# Side-chain edits in a minibinder against a DUF6916 protein

The surface covered by this binder, on a DUF6916 domain-containing protein from Gammaproteobacteria, consists mostly of β-strands with adjoining loops. It presents leucine, valine and methionine side chains alongside histidines and other polar or charged groups. The 75-residue minibinder lays two helices against it. All structures and effects on binding described here come from structure prediction, and are plausible estimates rather than measurements.

Target sequence: MYPMPSYALLSEAVGQSFHLWLSPEQVLPVELLGVEEGIAMTPRHHCYHAHFVLPPQCSLPQDVYRLGPPGEEGWALLLTPGQPVEDGRHVLQAVFHTDRPA

Starting binder sequence: MSEQEKRDVLEQIDALIYLIEFLLSIKDRKSRPYLAGRRFGRNLIIFIRKLVDEGVIERRLGEERIARVKELLNR

Backbone model:
């Protein structure tokens, strides 16, 4: 079992390539553009969102995808289309809102 | 999909609902973030129904979240 990615893990990986599984046999390389903290529901929560850019001329609908570093099992992430980047490449975002350890 | 992964998906849905609530609280209803909140909300309702139909989310839990999103959109 692979734990959901932490804010620290994603922040260190900005600019790196991740594999998004389109099927058991097809992987789409995506790039982590950035990770931003959001406003948490309570002080005991941590909200952050990661933005992944797709290759040119690729678009994907909102869905649950398996996504992770190359060669790893990855995570089941709910990815939601967001604002395309300036050059027109599409973006998917993952939104996290998790408990903070005490 | 494992039971832990199904719980992770439900938590991510709740995170997205919270983002939608934040975006829809924006006073300028013509702004890009507000309009994105509207779009996210409408699409999420459809998507939650799909996940319920696929057995990823229990029907009761999906319907609660759909009702919450509809409430946010009706403000």
């Amino acid at each position: 079992m692979y734990p959901m990615p932490s804010y620290a893990l994603l922040s260190e990986a900005v600019g790196q390539s991740f594999h998004l599984w389109l099927s058991p046999e097809q992987v789409l390389p995506v790039e982590l553009l950035g990770v931003e903290e959001g406003i948490a529901m309570t002080p005991r929560h941590h909200c952050y969102h990661a933005h992944f850019v797709l290759p040119p001329q690729c678009s994907l609908p909102q869905d649950v995808y398996r996504l992770g570093p190359p060669g790893e099992e990855g995570w089941a992430l709910l990815l939601t289309p967001g604002q395309p980047v300036e050059d027109g490449r599409h973006v998917l975002q993952a939104v996290f809102h998790t408990d903070r350890p005490a | 999909m494992s039971e832990q992964e199904k719980r992770d998906v439900l938590e991510q849905i709740d995170a997205l609902i919270y983002l939608i609530e934040f975006l829809l609280s924006i006073k300028d209803r013509k702004s890009r973030p507000y309009l994105a909140g509207r779009r996210f909300g409408r699409n999420l309702i459809i998507f939650i129904r799909k996940l319920v139909d696929e057995g990823v989310i229990e029907r009761r839990l999906g319907e609660e979240r759909i009702a919450r999103v509809k409430e946010l959109l009706n403000r």

Each variant carries one edit to the parent sequence, meaning the best design up to that point. Target residues are labelled as such, and all others belong to the binder.

## L19E

L19, on helix 1, only grazes target V95. With L19E, the binder is predicted to bind the target far more tightly, and the variant becomes the parent sequence. The glutamate forms a hydrogen bond to target H49. Elsewhere, E11 gains a hydrogen bond to target H97, and the packing of Q12 and A15 shifts. The likely explanation is that a poorly used hydrophobic side chain gives way to one with a polar partner.

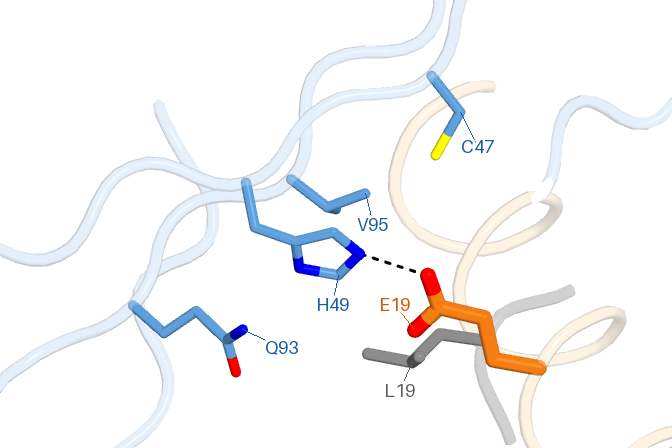
L19E beside target C47, H49, Q93 and V95, with the old side chain in gray, the new one in orange and target residues in blue. The close-ups each come from a single predicted structure, whose polar contacts are dashed; the text counts only contacts that most of the models share.

## Q12W

Q12, on helix 1, hydrogen-bonds to the backbone of target A76 and L78 and rests against target L77, L78 and V95. Relative to the parent sequence, Q12W is computed to be far worse. The variant cannot be placed reliably on the target, so its contacts are unknown. A rigid indole probably cannot reproduce the bonds of the glutamine amide, and may also be too large.

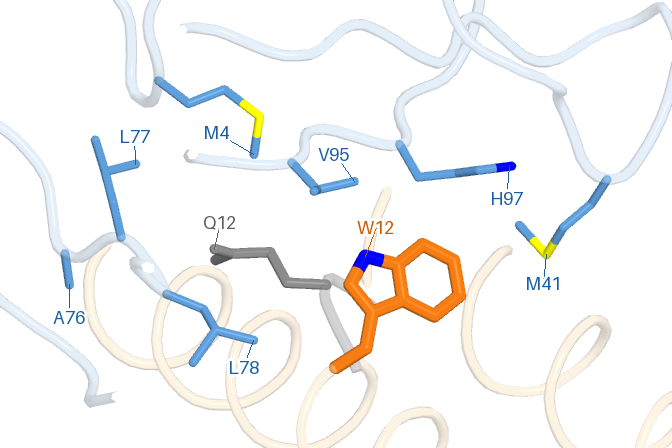
Q12W among target M4, M41, A76, L77, L78, V95 and H97.

## Q12I

Q12I exchanges the same backbone-bonding glutamine for a compact, branched hydrocarbon. In predicted binding, the parent sequence holds a large advantage. Isoleucine keeps contact only with target L78 and makes neither hydrogen bond. Since a modest side chain also fares badly, loss of the amide seems a better common explanation than bulk.

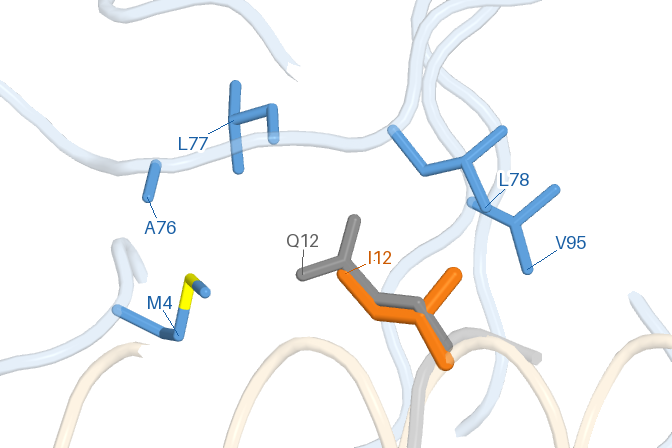
Q12I with target M4, A76, L77, L78 and V95.

## D14V

D14, on helix 1, lies against M41 in a target loop. With D14V, the modelled binder holds the target far less tightly. Valine hardly reaches the methionine, E11 loses target H97 and Q12 loses target V95, although helix 2 gains some packing. A β-branched residue is unfavorable in a helix and may disturb how helix 1 sits, even with a hydrophobic neighbor available.

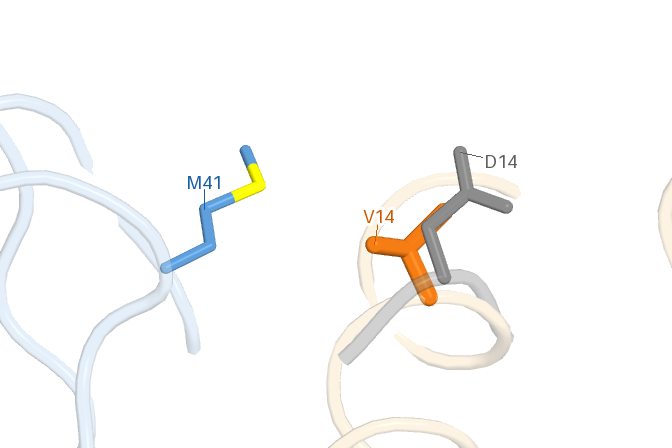
D14V next to target M41.

## E19D

E19D shortens the side chain that bonds to target H49 by one methylene while keeping its charge. The variant is predicted to be worse than the parent sequence. Aspartate still bonds to that histidine and A15 gains target V95, but E11 parts from target H97 and Q12 from target V95. The shorter reach may keep one hydrogen bond at the expense of contacts further along the helix.

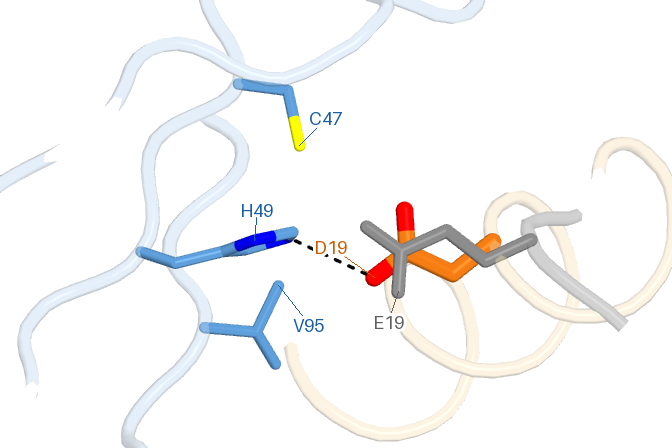
E19D with target C47, H49 and V95.

## I13V

I13, on helix 1, makes only glancing contact with target L78, and I13V trims it by one carbon. The comparison of predicted binding is a tie, so the parent sequence stays. Valine brushes the same leucine, suggesting that the extra carbon contributes little.

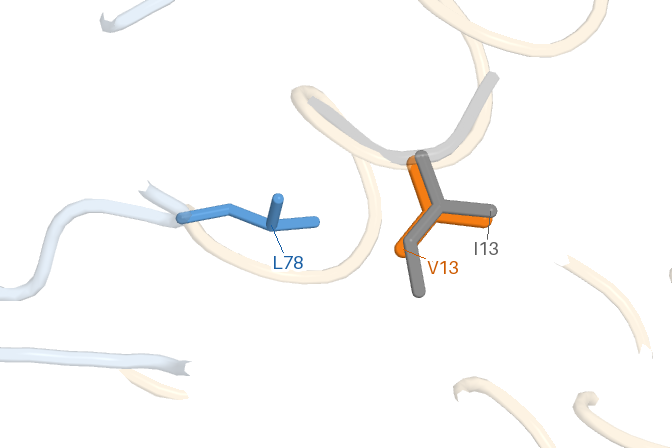
I13V near target L78.

## F47V

F47, on helix 2, sits against target Q62, D63 and L78. With F47V, the binder is expected to bind more tightly, and the edit is carried forward. Valine retains target Q62 and F40 gains target T80, while E5 loses target A76 and both Q12 and L16 lose target V95. These contacts do not readily explain the gain, though a smaller side chain may let helix 2 settle more comfortably.

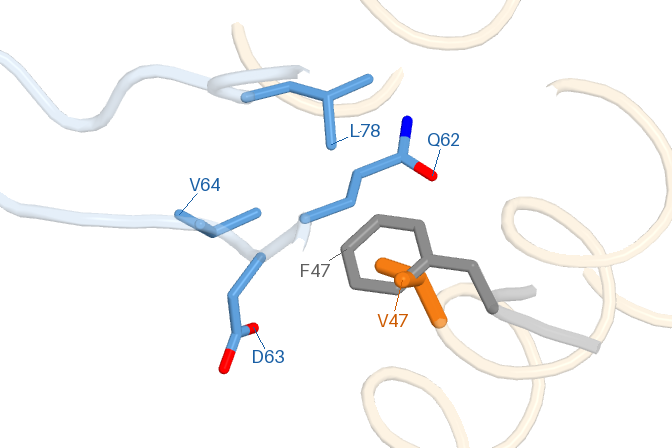
F47V with target Q62, D63, V64 and L78.

## Q12Y

In the new parent sequence, Q12 still bonds to the backbone of target A76 and L78. Against this reference, Q12Y is computed to be far worse. No dependable binding geometry emerges. Tyrosine has a polar hydroxyl, but at the end of a rigid ring it presumably cannot replace an amide with separate donor and acceptor groups.

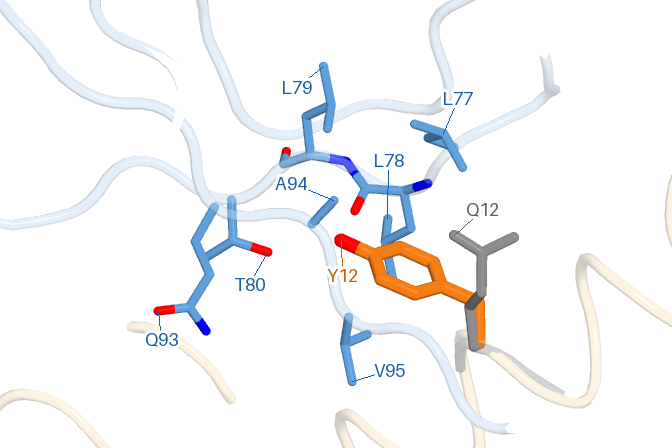
Q12Y laid onto the pose of the parent sequence, with target L77, L78, L79, T80, Q93, A94 and V95.

## F22L

F22, on helix 1, has no persistent target contact in the parent sequence. Between F22L and that sequence, predicted binding favors neither, and the edit is not kept. Leucine does meet target I39, but this loop contact appears to add little.

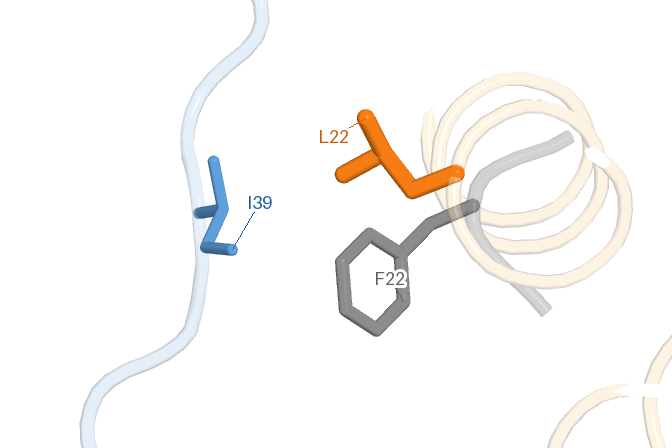
F22L beside target I39.

## F40I

F40, on helix 2, rests on target T80. With F40I, the binder is predicted to bind more tightly, and this variant becomes the parent sequence. Isoleucine touches the same threonine, and N43 now meets target Q62. One possible reading is that the aromatic ring is an awkward fit beside this small polar residue.

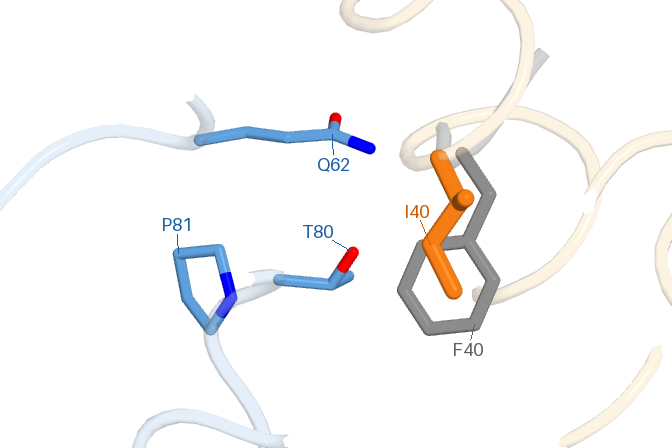
F40I with target Q62, T80 and P81.

## I13V alongside V47 and I40

I13V recurs after the changes to helix 2, with I13 still at the fringe of target L78. The variant is computed to be equivalent to the parent sequence and is set aside. Valine makes the same faint contact, so the two side chains seem interchangeable in both backgrounds.

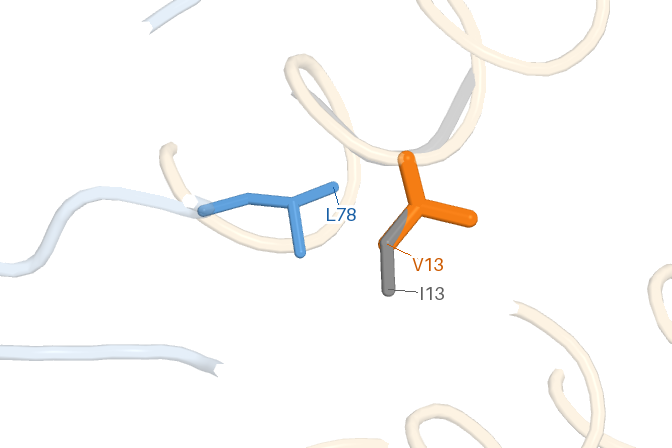
I13V and target L78 in the later background.

## Q4M

Q4, near the start of helix 1, touches target M1. Q4M and the parent sequence are level in predicted binding, and glutamine stays. Methionine finds no lasting partner, and E5 is no longer close to the like charge of target E73. Either both changes are minor or they offset each other.

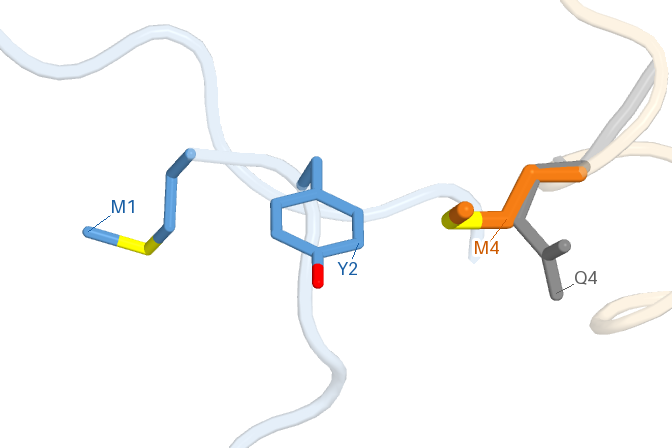
Q4M near target M1 and Y2.

## E5H

E5, on helix 1, forms a salt bridge with target R66 while lying near the negatively charged target E73. With E5H, the binder is expected to bind less tightly. Histidine lies against target M1 and A76, but the salt bridge is gone. Attraction to the arginine probably outweighs any repulsion from the target glutamate.

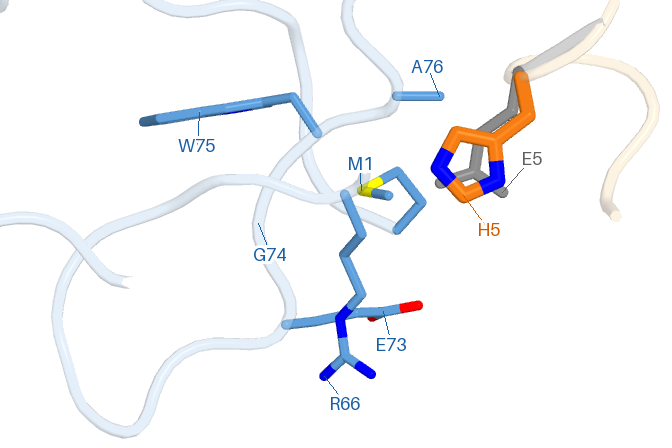
E5H with target M1, R66, E73, G74, W75 and A76.

## E5V

E5V replaces the partner of target R66 with a small hydrophobic residue. The prediction places it below the parent sequence. Valine touches target M1 and A15 gains target V95, whereas E11 loses target H97 and D14 loses target M41. The missing charge, shared with E5H, is the simplest inferred cause.

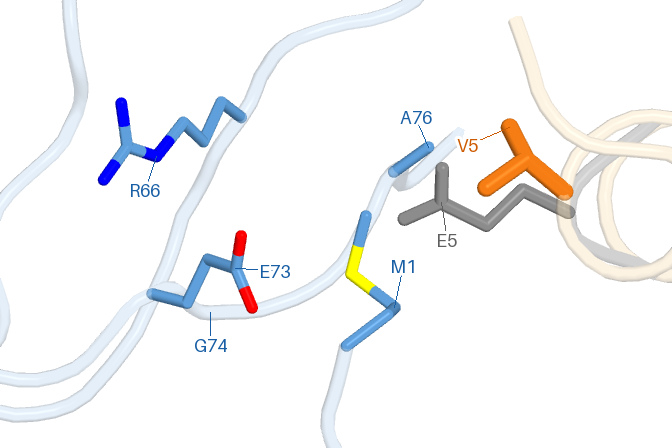
E5V with target M1, R66, E73, G74 and A76.

## I40G

I40G removes the side chain that rests on target T80. Predicted binding gives neither sequence the advantage, and isoleucine is retained. Glycine has no stable contact, N43 loses target Q62 and V47 loses target D63. Meanwhile E5, L16 and V47 gain target A76, V95 and L78, respectively. The earlier benefit of F40I may therefore owe more to removing phenylalanine than to adding isoleucine.

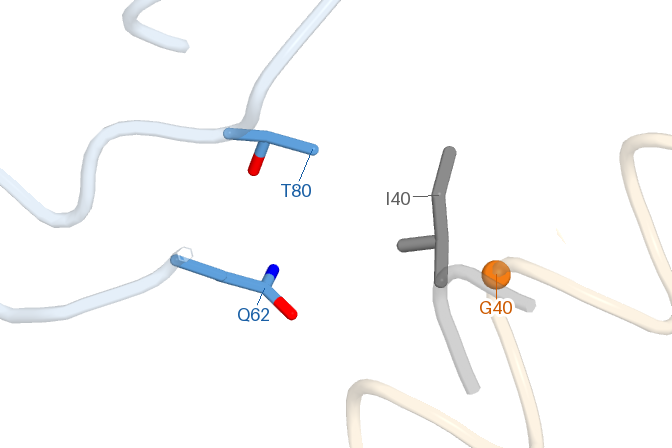
I40G near target Q62 and T80.

## R32A

R32, on helix 2, just reaches Q83 in a target loop. With R32A, the modelled binder holds the target about as tightly, and the parent sequence is unchanged. Alanine makes no regular contact, which suggests that the arginine does little at this interface.

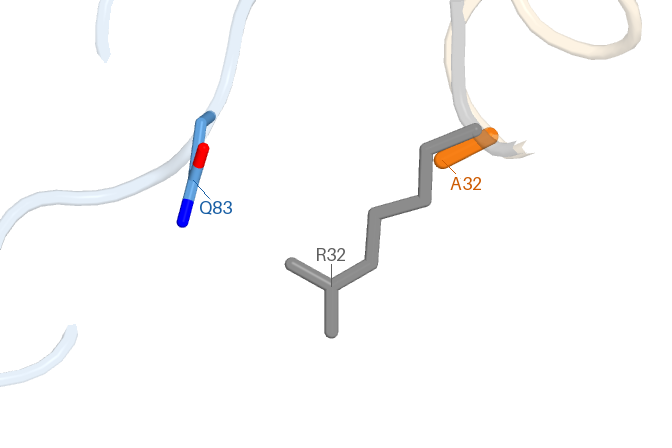
R32A near target Q83.

## N43L

N43, on helix 2, lies against target Q62. N43L is computed to be on a par with the parent sequence and is not adopted. Leucine only skims target Q62 and T80, and V47 loses target D63. On helix 1, E5 and L16 gain packing and E19 bonds to the backbone of target I39, apparently without net benefit.

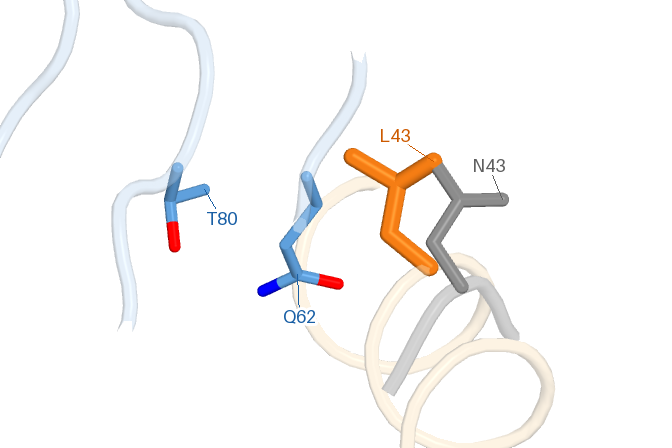
N43L with target Q62 and T80.

## L44I

L44, on helix 2, lightly touches target Q62 and L78. L44I ties with the parent sequence in predicted binding, so leucine remains. The backbone of I44 forms a hydrogen bond to target Q62. Such a bond may do little more than replace one made with water.

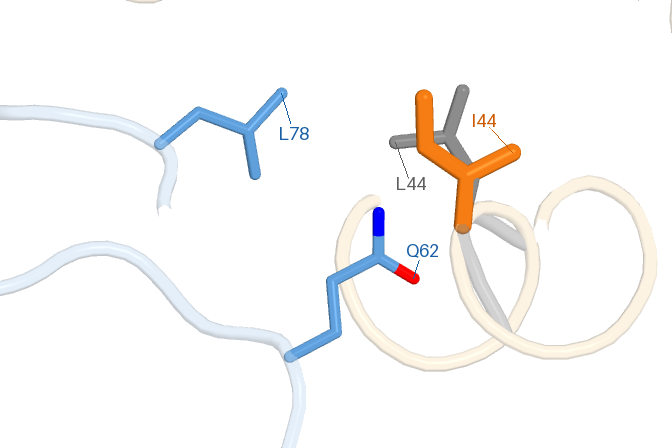
L44I with target Q62 and L78.

## E5Y

E5Y puts an aromatic ring in place of the glutamate paired with target R66. With this edit, the binder is predicted to bind less tightly, and the parent sequence stands. Tyrosine meets target M1 and A76, and A15 and Y18 gain packing, but E11 loses target H97 and D14 loses target M41. As with histidine and valine, new packing seems unable to make up for the salt bridge.

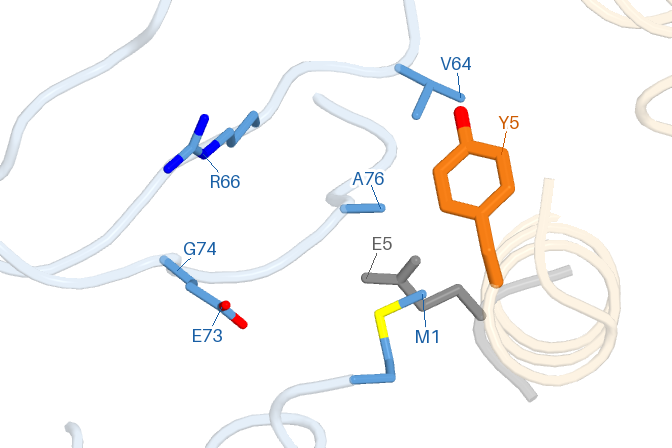
E5Y with target M1, V64, R66, E73, G74 and A76.

## The design combining L19E, F47V and F40I

The best design of the series carries L19E, F47V and F40I. It is predicted to bind far better than the starting sequence, and its interface is modelled with confidence.

Final binder sequence: MSEQEKRDVLEQIDALIYEIEFLLSIKDRKSRPYLAGRRIGRNLIIVIRKLVDEGVIERRLGEERIARVKELLNR

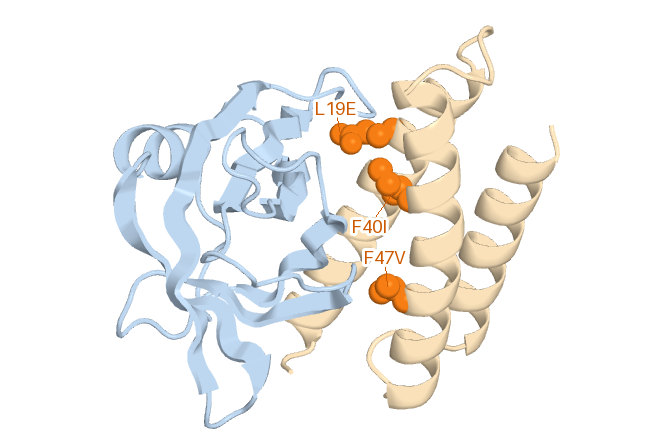
The whole final complex, with the target in pale blue, the binder in pale orange and the side chains introduced by L19E, F47V and F40I as orange spheres.

The predictions favor a binder whose first helix makes well-matched polar contacts. Glutamine at position 12 bonds to the backbone of target A76 and L78. Glutamate at position 19 reaches target H49 and outperforms both leucine and aspartate, while glutamate at position 5 pairs with target R66. Aspartate is much preferred to valine at position 14, beside target M41. The bond from E11 to target H97 may matter too, since every variant seen to lose it fares worse, although no edit tests it directly.

On helix 2, the predictions favor side chains smaller than phenylalanine: valine at position 47, near target Q62, and isoleucine or even glycine at position 40, near target T80. Positions 4, 13, 22, 32, 43 and 44 each tolerate the one replacement examined. The changes to avoid, on this computed evidence, are aromatic or aliphatic substitutes for Q12, valine at position 14, a shorter acid at position 19 and loss of the negative charge at position 5.